# Editing a nanobody against a WGR domain-containing protein

The starting design was a 123-residue nanobody directed at a WGR domain-containing protein from Alphaproteobacteria. It lay across strands and loops of the target, touching them mainly through its second and third binding loops, CDR2 and CDR3. All structures and binding effects described here were predicted by computation, and none is an experimental finding.

Target sequence: MDILISYDIADGNPDAHEPLLTAAEKEGLLYVWKGANYVNRLPNTTLWGIFDSAEAANEAFDRALKKVGRDLGYTVKLEKRATTPMGSSLVTSDTRKKPETR

Starting nanobody: EVQLLESGGGEVQPGGSLRLSCAASGFTVSDNWMSWYRQAPGKQREWVSVIFPAGGTSYAESVKGRFTISRDNAKNTLYLQMSSLRAEDTAVYYCAKPKDLGVRLSQIEDYYWGQGTLVTVKP

Co-folded model of the target and the binder:
């Protein structure tokens, strides 16, 4: 169902943190959360997505890590990861935007 | 203008198969996470499946192993292959595109919808 991932990756040169967000998004792991009125930026080390299991979410995360490592030319080291199904959720963010309208 | 046009619904016997199509315009299917939903008479619209830009997929438990979501990027078209159909699969099926990144499955108002295609599995 909805799965939350909290993670730390090692610093490297070039930086892997921003490229990881882009690669993870392609795998269905998102760094933003739509509330009632705003799209909210999650904490920097937090992603969420729709997966069959925590294991499936971790596999998607691992694919994103490997892609970033290939793009940057070094293995991005995963230092810490916690993965859990989400329940009722509240998000507070100082970084948010109005939804796009059509 | 975002448009979604479902087709391929019809009547089928239990155990039968159908393939639904969703022709999309106004955006690129492969750049978006795309979903199928369904709504049985008198029930709430429920999520069925999603496909992500990188090709990963996820399914509702009730359809896992029986339904397959896919897309044809050259035709900008989303598909749902349904097999081993059951009476409880009878519903109007909808193709859906989220209006924004980060939209949750339950935020029905934050999706673009097609008009739907009716699937009837005879008892």
């Amino acid at each position: 169902m909805d799965i939350l991932i909290s993670y730390d990756i090692a610093d490297g040169n070039p930086d892997a943190h921003e490229p990881l967000l882009t690669a993870a998004e392609k795998e269905g792991l998102l760094y933003v959360w739509k509330g009632a009125n705003y799209v909210n930026r999650l904490p920097n080390t937090t992603l969420w997505g729709i997966f069959d299991s925590a294991e499936a979410a971790n596999e998607a995360f691992d694919r994103a890590l490997k892609k970033v490592g290939r793009d940057l030319g070094y293995t991005v080291k995963l230092e810490k990861r916690a993965t859990t199904p989400m329940g009722s959720s509240l998000v507070t963010s100082d970084t948010r935007k109005k939804p796009e309208t059509r | 203008e975002v448009q979604l046009l479902e087709s391929g619904g019809g009547e089928v016997q239990p155990g039968g198969s159908l393939r639904l199509s969703c022709a999309a315009s106004g955006f690129t299917v492969s750049d978006n996470w795309m979903s199928w939903y369904r709504q049985a008479p008198g029930k709430q619209r429920e999520w069925v499946s999603v496909i992500f830009p990188a090709g990963g997929t996820s399914y509702a438990e009730s359809v896992k192993g029986r339904f397959t979501i896919s897309r044809d990027n050259a035709k900008n078209t989303l598909y749902l292959q349904m097999s081993s159909l059951r009476a409880e699969d009878t519903a109007v099926y909808y193709c859906a595109k989220p209006k924004d990144l980060g939209v949750r499955l339950s935020q029905i108002e934050d999706y673009y919808w097609g008009q739907g295609t009716l699937v009837t599995v005879k008892p």

Residues are numbered sequentially along each chain, without an antibody numbering scheme.

The binder's Trp33, Trp47, Phe52, Ser58 and Leu105 gathered around target Ile50. Nearby, binder Pro53 and Ala54 rested against the helix carrying target Lys26, while binder Ser58, Tyr59 and Lys64 made polar contacts with target Asp52. CDR3 ran along the target strand from Val32 to Lys34 and also reached the target loop from Pro99 to Arg102.

Each mutant was made from, and compared with, the best design so far, called the baseline. All edits were to the binder.

## p.Asp100Phe, p.Arg104Pro and p.Gln107Asn

Together, p.Asp100Phe, p.Arg104Pro and p.Gln107Asn were predicted to be harmless but no improvement, so the baseline stayed. Phe100 removed a negative charge near target Glu100 but gave up a hydrogen bond to its backbone. Pro104 still lay against target Trp33 and Trp48 without bonding to the Lys34 backbone, and Asn107 bonded to target Lys34 but no longer Gly35. New hydrogen bonds from binder Lys97 and Lys99 to the backbone of target Arg102 may have helped offset the losses.

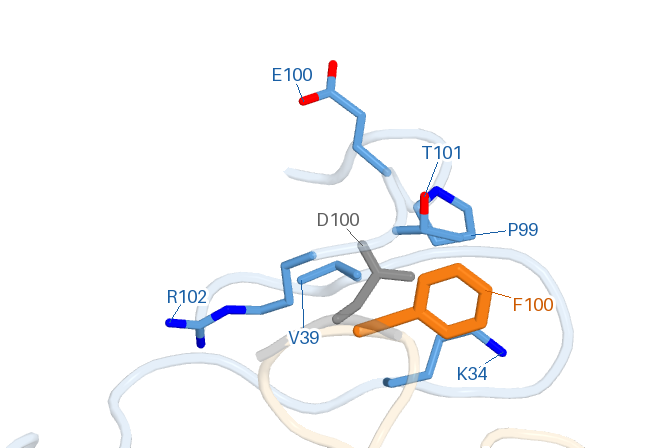
The p.Asp100Phe edit, with the old side chain in gray, the new one in orange, and target residues including Lys34, Pro99 and Glu100 in blue. In every panel, a dashed line is a polar contact in that particular model; the text follows the consensus of the predictions, so the two can differ.

## p.Arg104Tyr

The p.Arg104Tyr mutant ranked far worse. Arg104 had rested against target Trp33 and Trp48 while hydrogen bonding to the backbone of target Lys34. Arginine suits such a site because its flexible chain ends in a flat, positive group that favors aromatic rings and donates hydrogen bonds. Tyrosine probably could not fill both roles, although the mutant gave no reliable structure to inspect.

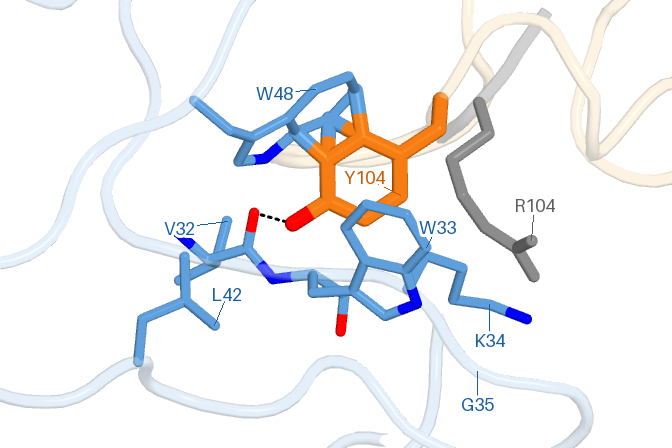
The p.Arg104Tyr edit beside target Trp33, Lys34 and Trp48.

## p.Gly102Ala, p.Arg104Ser and p.Tyr112Phe

Combining p.Gly102Ala, p.Arg104Ser and p.Tyr112Phe was predicted to be very harmful, and the binder could not be placed with confidence. Gly102 had paired its backbone with that of target Lys34, where an added methyl group might crowd the strand. Serine was probably too short to replace Arg104, while Phe112 retained the ring that had touched target Arg102. No single edit could be blamed.

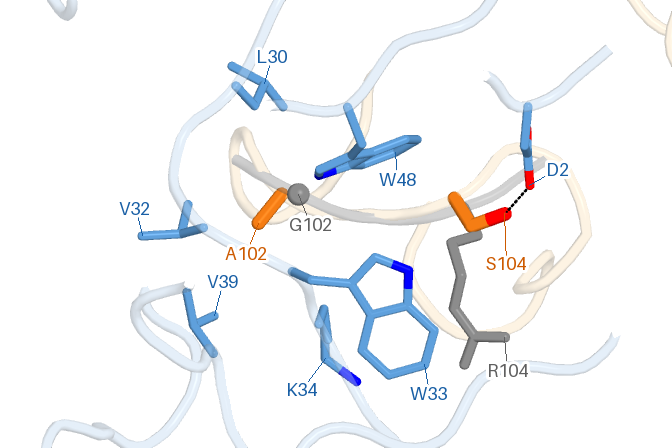
The p.Gly102Ala and p.Arg104Ser edits with target Val32, Trp33, Lys34 and Trp48.

## p.Ser58Asp and p.Gln107Asp

With p.Ser58Asp and p.Gln107Asp, the design ranked far worse. Ser58 had hydrogen bonded to target Asp52, and Gln107 to the backbone of target Lys34 and Gly35. No dependable complex emerged, but Asp58 would be expected to repel target Asp52, and a charged aspartate side chain at 107 cannot donate hydrogen bonds as glutamine can.

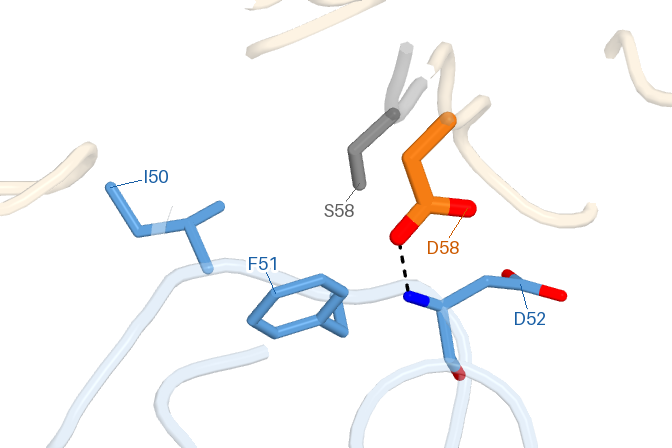
The p.Ser58Asp edit near target Ile50, Phe51 and Asp52.

## p.Ser58Arg and p.Arg104Tyr

The mutant carrying p.Ser58Arg and p.Arg104Tyr ranked far worse, and its position on the target was uncertain. Arg58 might in principle have paired with target Asp52, but it did not rescue the tyrosine at 104. Because that edit had fared so poorly alone, little could be learned about position 58.

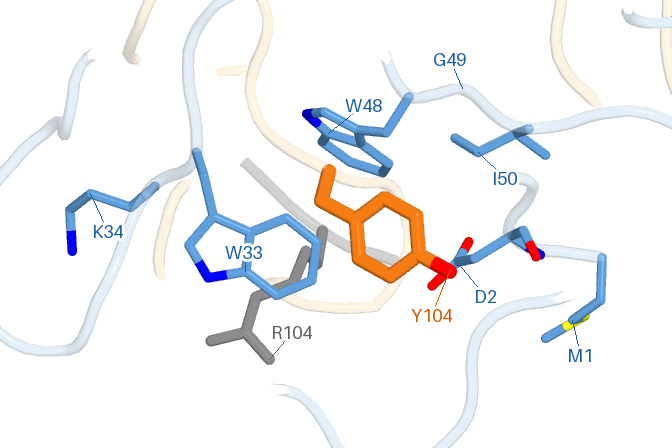
The p.Arg104Tyr edit, laid onto the baseline's pose, with target Trp33, Lys34, Trp48 and Ile50.

## p.Arg104Pro

On its own, p.Arg104Pro was predicted to be very harmful. Proline touched target Trp33, Lys34 and Trp48 but, having no hydrogen bond donor, lost the bond to the Lys34 backbone. Binder Gln107 also lost its bond to target Gly35. Packing alone thus seemed insufficient here, and the accompanying edits had presumably compensated for this proline in the first mutant.

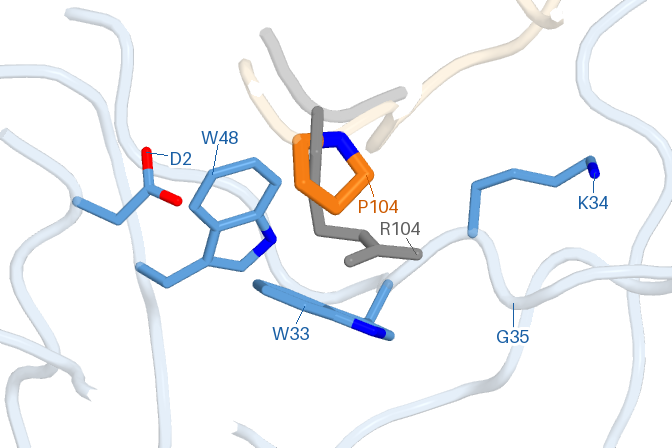
The p.Arg104Pro edit with target Trp33, Lys34, Gly35 and Trp48.

## p.Ala54Val, p.Leu101Trp and p.Tyr112Arg

Introducing p.Ala54Val, p.Leu101Trp and p.Tyr112Arg gave a mutant that ranked far worse. Val54 lost the backbone hydrogen bond to target Lys26, and binder Pro53 came away from that residue too. Trp101 kept target Leu30 and Val32 but exchanged Glu25 for Tyr31. Arg112 bonded to the backbone of target Arg102 while bringing like charges together. The looser helix contact, the larger ring and the repulsion could each have contributed.

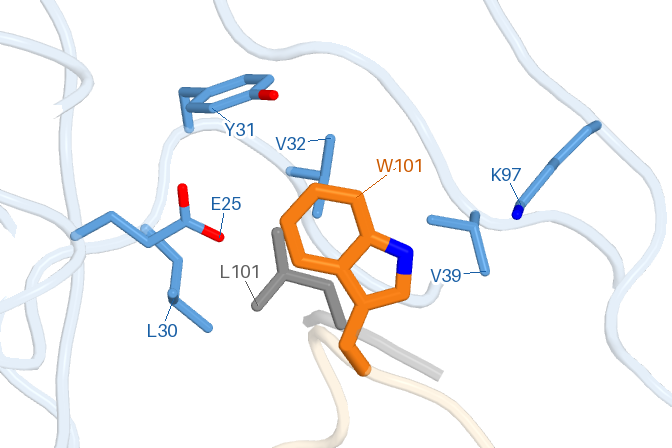
The p.Leu101Trp edit among target Glu25, Leu30, Tyr31 and Val32.

## p.Gln107Asn

The single edit p.Gln107Asn was predicted to be harmful. Glutamine had reached the backbone of target Lys34 and Gly35, whereas asparagine, one methylene shorter, made no lasting contact. Binder Arg104 also lost its bond to target Lys34. Reach appeared to matter, though it depended on context, since Asn107 had bonded to Lys34 in the first mutant.

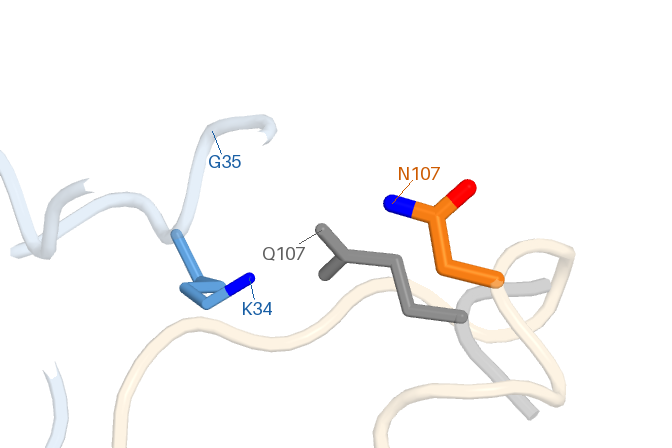
The p.Gln107Asn edit beside target Lys34 and Gly35.

## p.Arg104Ile

The p.Arg104Ile mutant ranked far worse and yielded no trustworthy arrangement. Isoleucine offered hydrophobic surface for the target's tryptophans, but no charge or side-chain hydrogen bond donor. Like tyrosine, serine and proline, it lacked arginine's combination of length, charge and hydrogen bonding, which was probably what this site favored.

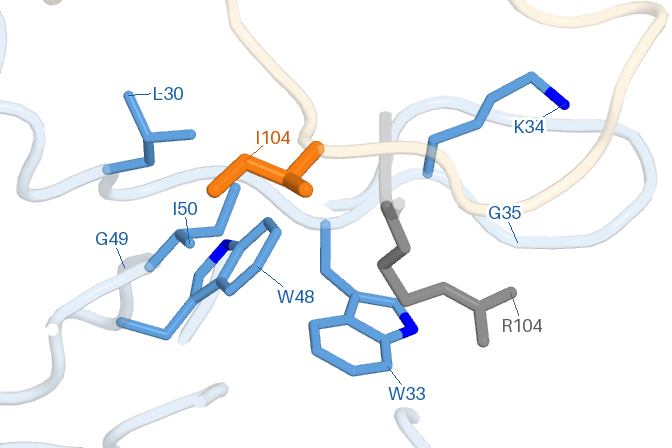
The p.Arg104Ile edit, laid onto the baseline's pose, with target Trp33, Lys34 and Trp48.

## p.Leu101Asn

The edit p.Leu101Asn was predicted to be very harmful. Leucine had nestled against target Glu25, Leu30 and Val32, a largely hydrophobic patch. The mutant's contacts could not be established, but burying a polar amide there would probably cost its interactions with water and return little.

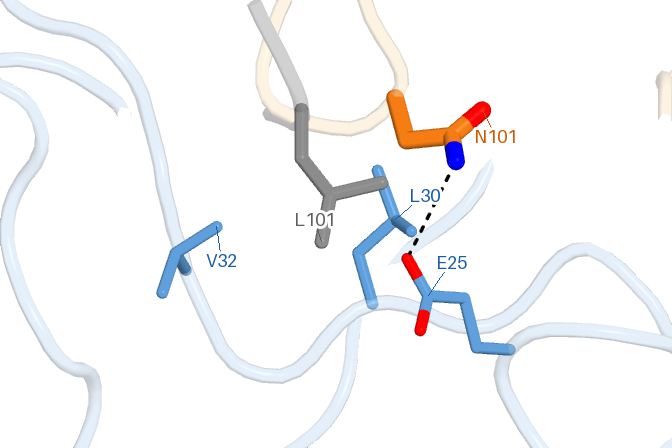
The p.Leu101Asn edit with target Glu25, Leu30 and Val32.

## p.Gly56Asn

The p.Gly56Asn mutant ranked better and became the baseline. Glycine had made no persistent contact, whereas asparagine lay against target Glu27 and hydrogen bonded to its backbone. The gain plausibly came from giving an unused CDR2 position a short polar side chain that could reach the end of the helix without costing existing contacts.

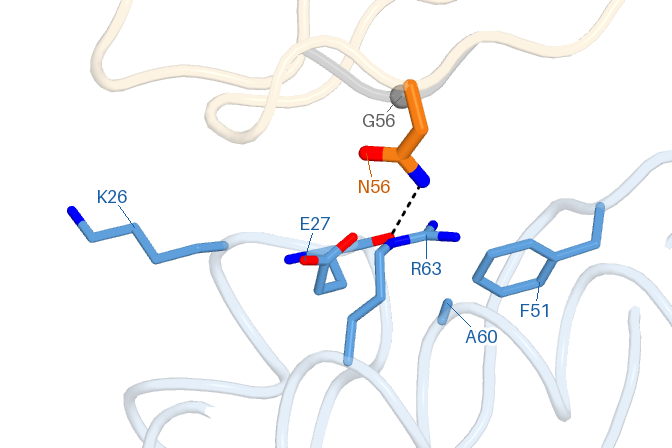
The p.Gly56Asn edit near target Lys26, Glu27, Phe51 and Arg63.

## p.Thr57Ala and p.Ser106Asp

The pair p.Thr57Ala and p.Ser106Asp was predicted to be helpful, and both joined Asn56 in the baseline. Position 57 only grazed target Asp52 before and after, and position 106 had no stable target contact in either form. The contacts did not explain the improvement.

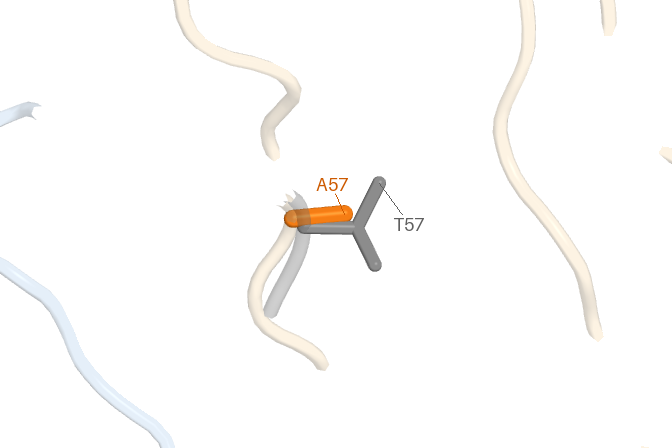
The p.Thr57Ala edit, with no target residue close enough to be drawn.

## p.Pro53Trp and p.Gly102Glu

Adding p.Pro53Trp and p.Gly102Glu made the design rank far worse, with no convincing placement on the target. Pro53 had rested on target Lys26, and Gly102 had bonded backbone to backbone with target Lys34. Both edits put much larger side chains at close approaches, so crowding at either was a reasonable explanation.

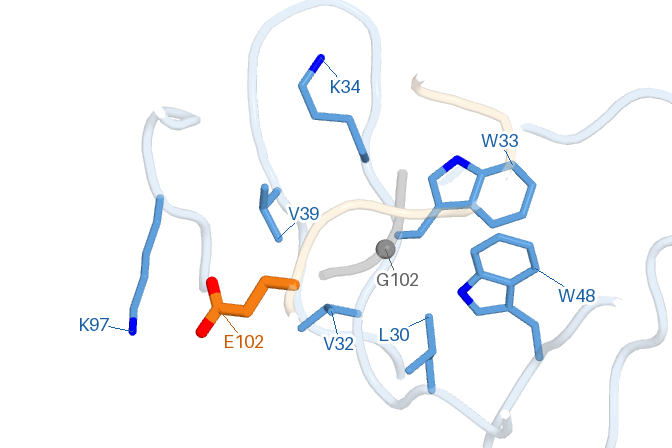
The p.Gly102Glu edit, laid onto the baseline's pose, with target Val32, Trp33, Lys34 and Val39.

## p.Val50Thr and p.Ala57Lys

The mutant with p.Val50Thr and p.Ala57Lys ranked far worse. Thr50 lost valine's faint contact with target Ile50, and Lys57 merely brushed target Asp52, as alanine had, without forming a salt bridge. A polar group beside the hydrophobic cluster may have been unfavorable, but these small contact changes did not account for so large a drop.

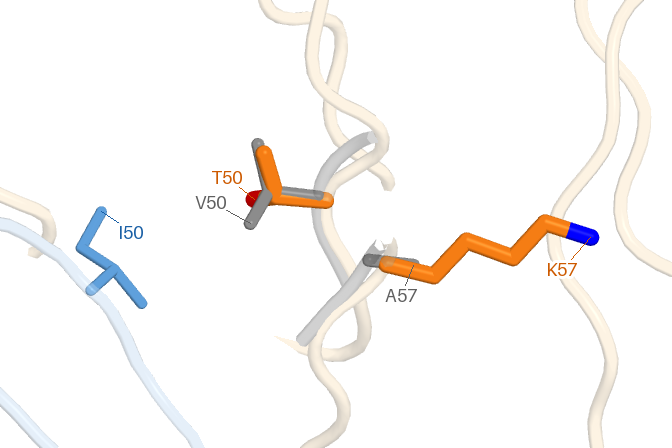
The p.Ala57Lys and p.Val50Thr edits with target Ile50.

## p.Trp33Tyr, p.Phe52Leu and p.Gln107Trp

Taken together, p.Trp33Tyr, p.Phe52Leu and p.Gln107Trp were predicted to be very harmful, leaving the complex poorly defined. The first two shrank aromatic side chains that had enclosed target Ile50. The third replaced the amide that had bonded to target Lys34 and Gly35 with a bulky ring. Either region, or both, could have been disrupted.

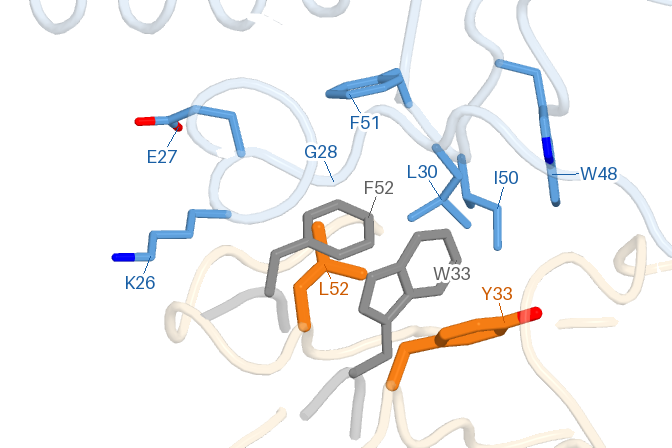
The p.Phe52Leu and p.Trp33Tyr edits with target Glu27, Gly28, Leu30, Ile50 and Phe51.

## p.Val29Phe, p.Phe52Tyr and p.Asp100Ala

With p.Val29Phe, p.Phe52Tyr and p.Asp100Ala, the mutant ranked better, and all three edits entered the baseline. Tyr52 kept the ring's contacts with target Glu27, Gly28 and Phe51, and now hydrogen bonded to the backbone of target Ile50 in place of packing against that residue. Ala100 touched only target Pro99, giving up a hydrogen bond but removing the like charge beside target Glu100.

Phe29 made no steady contact, although nearby binder Asp31 gained a salt bridge with target Lys26. Binder Tyr112 moved a hydrogen bond from the backbone of target Arg102 to Thr101. The new polar contacts and reduced repulsion were plausible benefits, but none of the edits was tested alone.

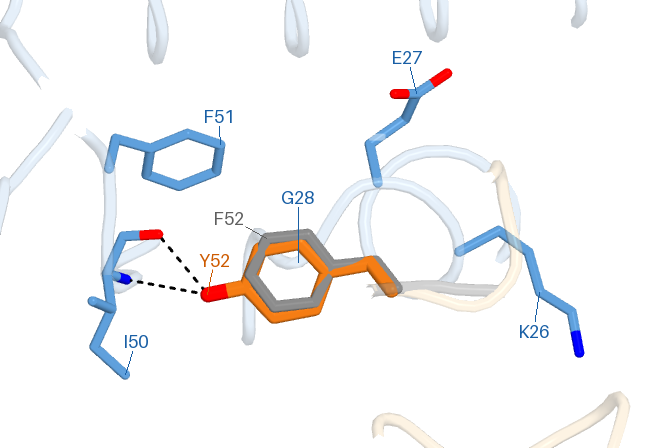
The p.Phe52Tyr edit with target Glu27, Gly28, Ile50 and Phe51.

## p.Tyr52Asn and p.Arg104Pro

The combination of p.Tyr52Asn and p.Arg104Pro ranked far worse and was not kept. Asn52 bonded to the backbone of target Lys26 but lost the ring's packing and the bond to target Ile50. Binder Asp31, Pro53 and Ala54 each lost an interaction with target Lys26, and Pro104 retained only target Trp33. Both the CDR2 and CDR3 sides of the interface appeared to suffer.

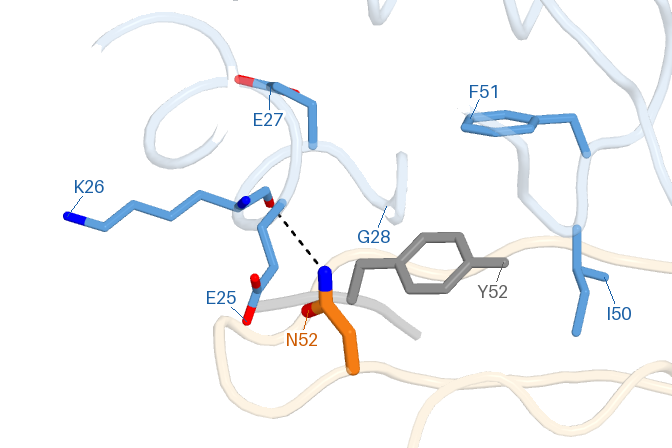
The p.Tyr52Asn edit with target Lys26, Glu27, Gly28, Ile50 and Phe51.

## The final design

The best design overall carried p.Val29Phe, p.Phe52Tyr, p.Gly56Asn, p.Thr57Ala, p.Asp100Ala and p.Ser106Asp. It ranked far better than the start, and its interface was predicted with confidence.

Final nanobody: EVQLLESGGGEVQPGGSLRLSCAASGFTFSDNWMSWYRQAPGKQREWVSVIYPAGNASYAESVKGRFTISRDNAKNTLYLQMSSLRAEDTAVYYCAKPKALGVRLDQIEDYYWGQGTLVTVKP

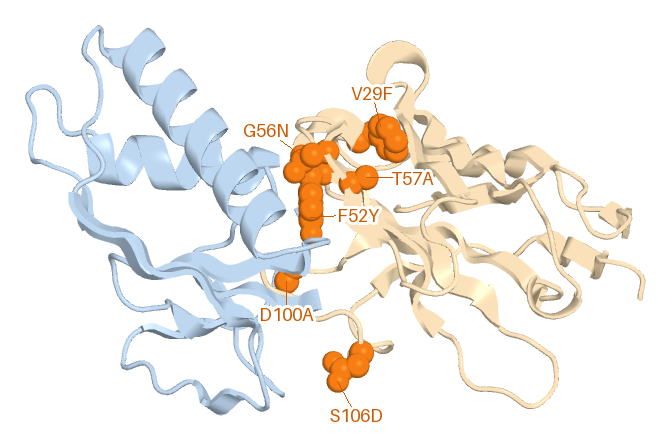
The whole final complex, with the target in pale blue, the binder in pale orange and the side chains that differ from the start as orange spheres.

## What this target wants from a binder

The predictions favored a CDR3 that followed the target strand around Lys34 closely. That meant a hydrophobic leucine at binder position 101, glycine at 102 where the backbones paired, arginine at 104 against the target's tryptophans, and glutamine at 107 to reach the target backbone. Single edits supported the choices at 101, 104 and 107, whereas Gly102 was changed only alongside other residues.

Around target Ile50 and the neighboring helix, the favored binder had aromatic residues at 33, 47 and 52, compact ones at 53 and 54, and serine at 58 facing target Asp52, though none of these was tested singly. Asn56, bonded to the backbone of target Glu27, was the only gain traced to one edit. Tyr52 and an uncharged Ala100 were favored as a group with Phe29, and Ala57 and Asp106 as a pair.

The predictions argued against replacing binder Arg104, making position 101 polar or shortening Gln107. More tentatively, they disfavored shrinking the aromatic residues, adding bulk where the backbones met, and placing like charges beside target Asp52, Glu100 or Arg102.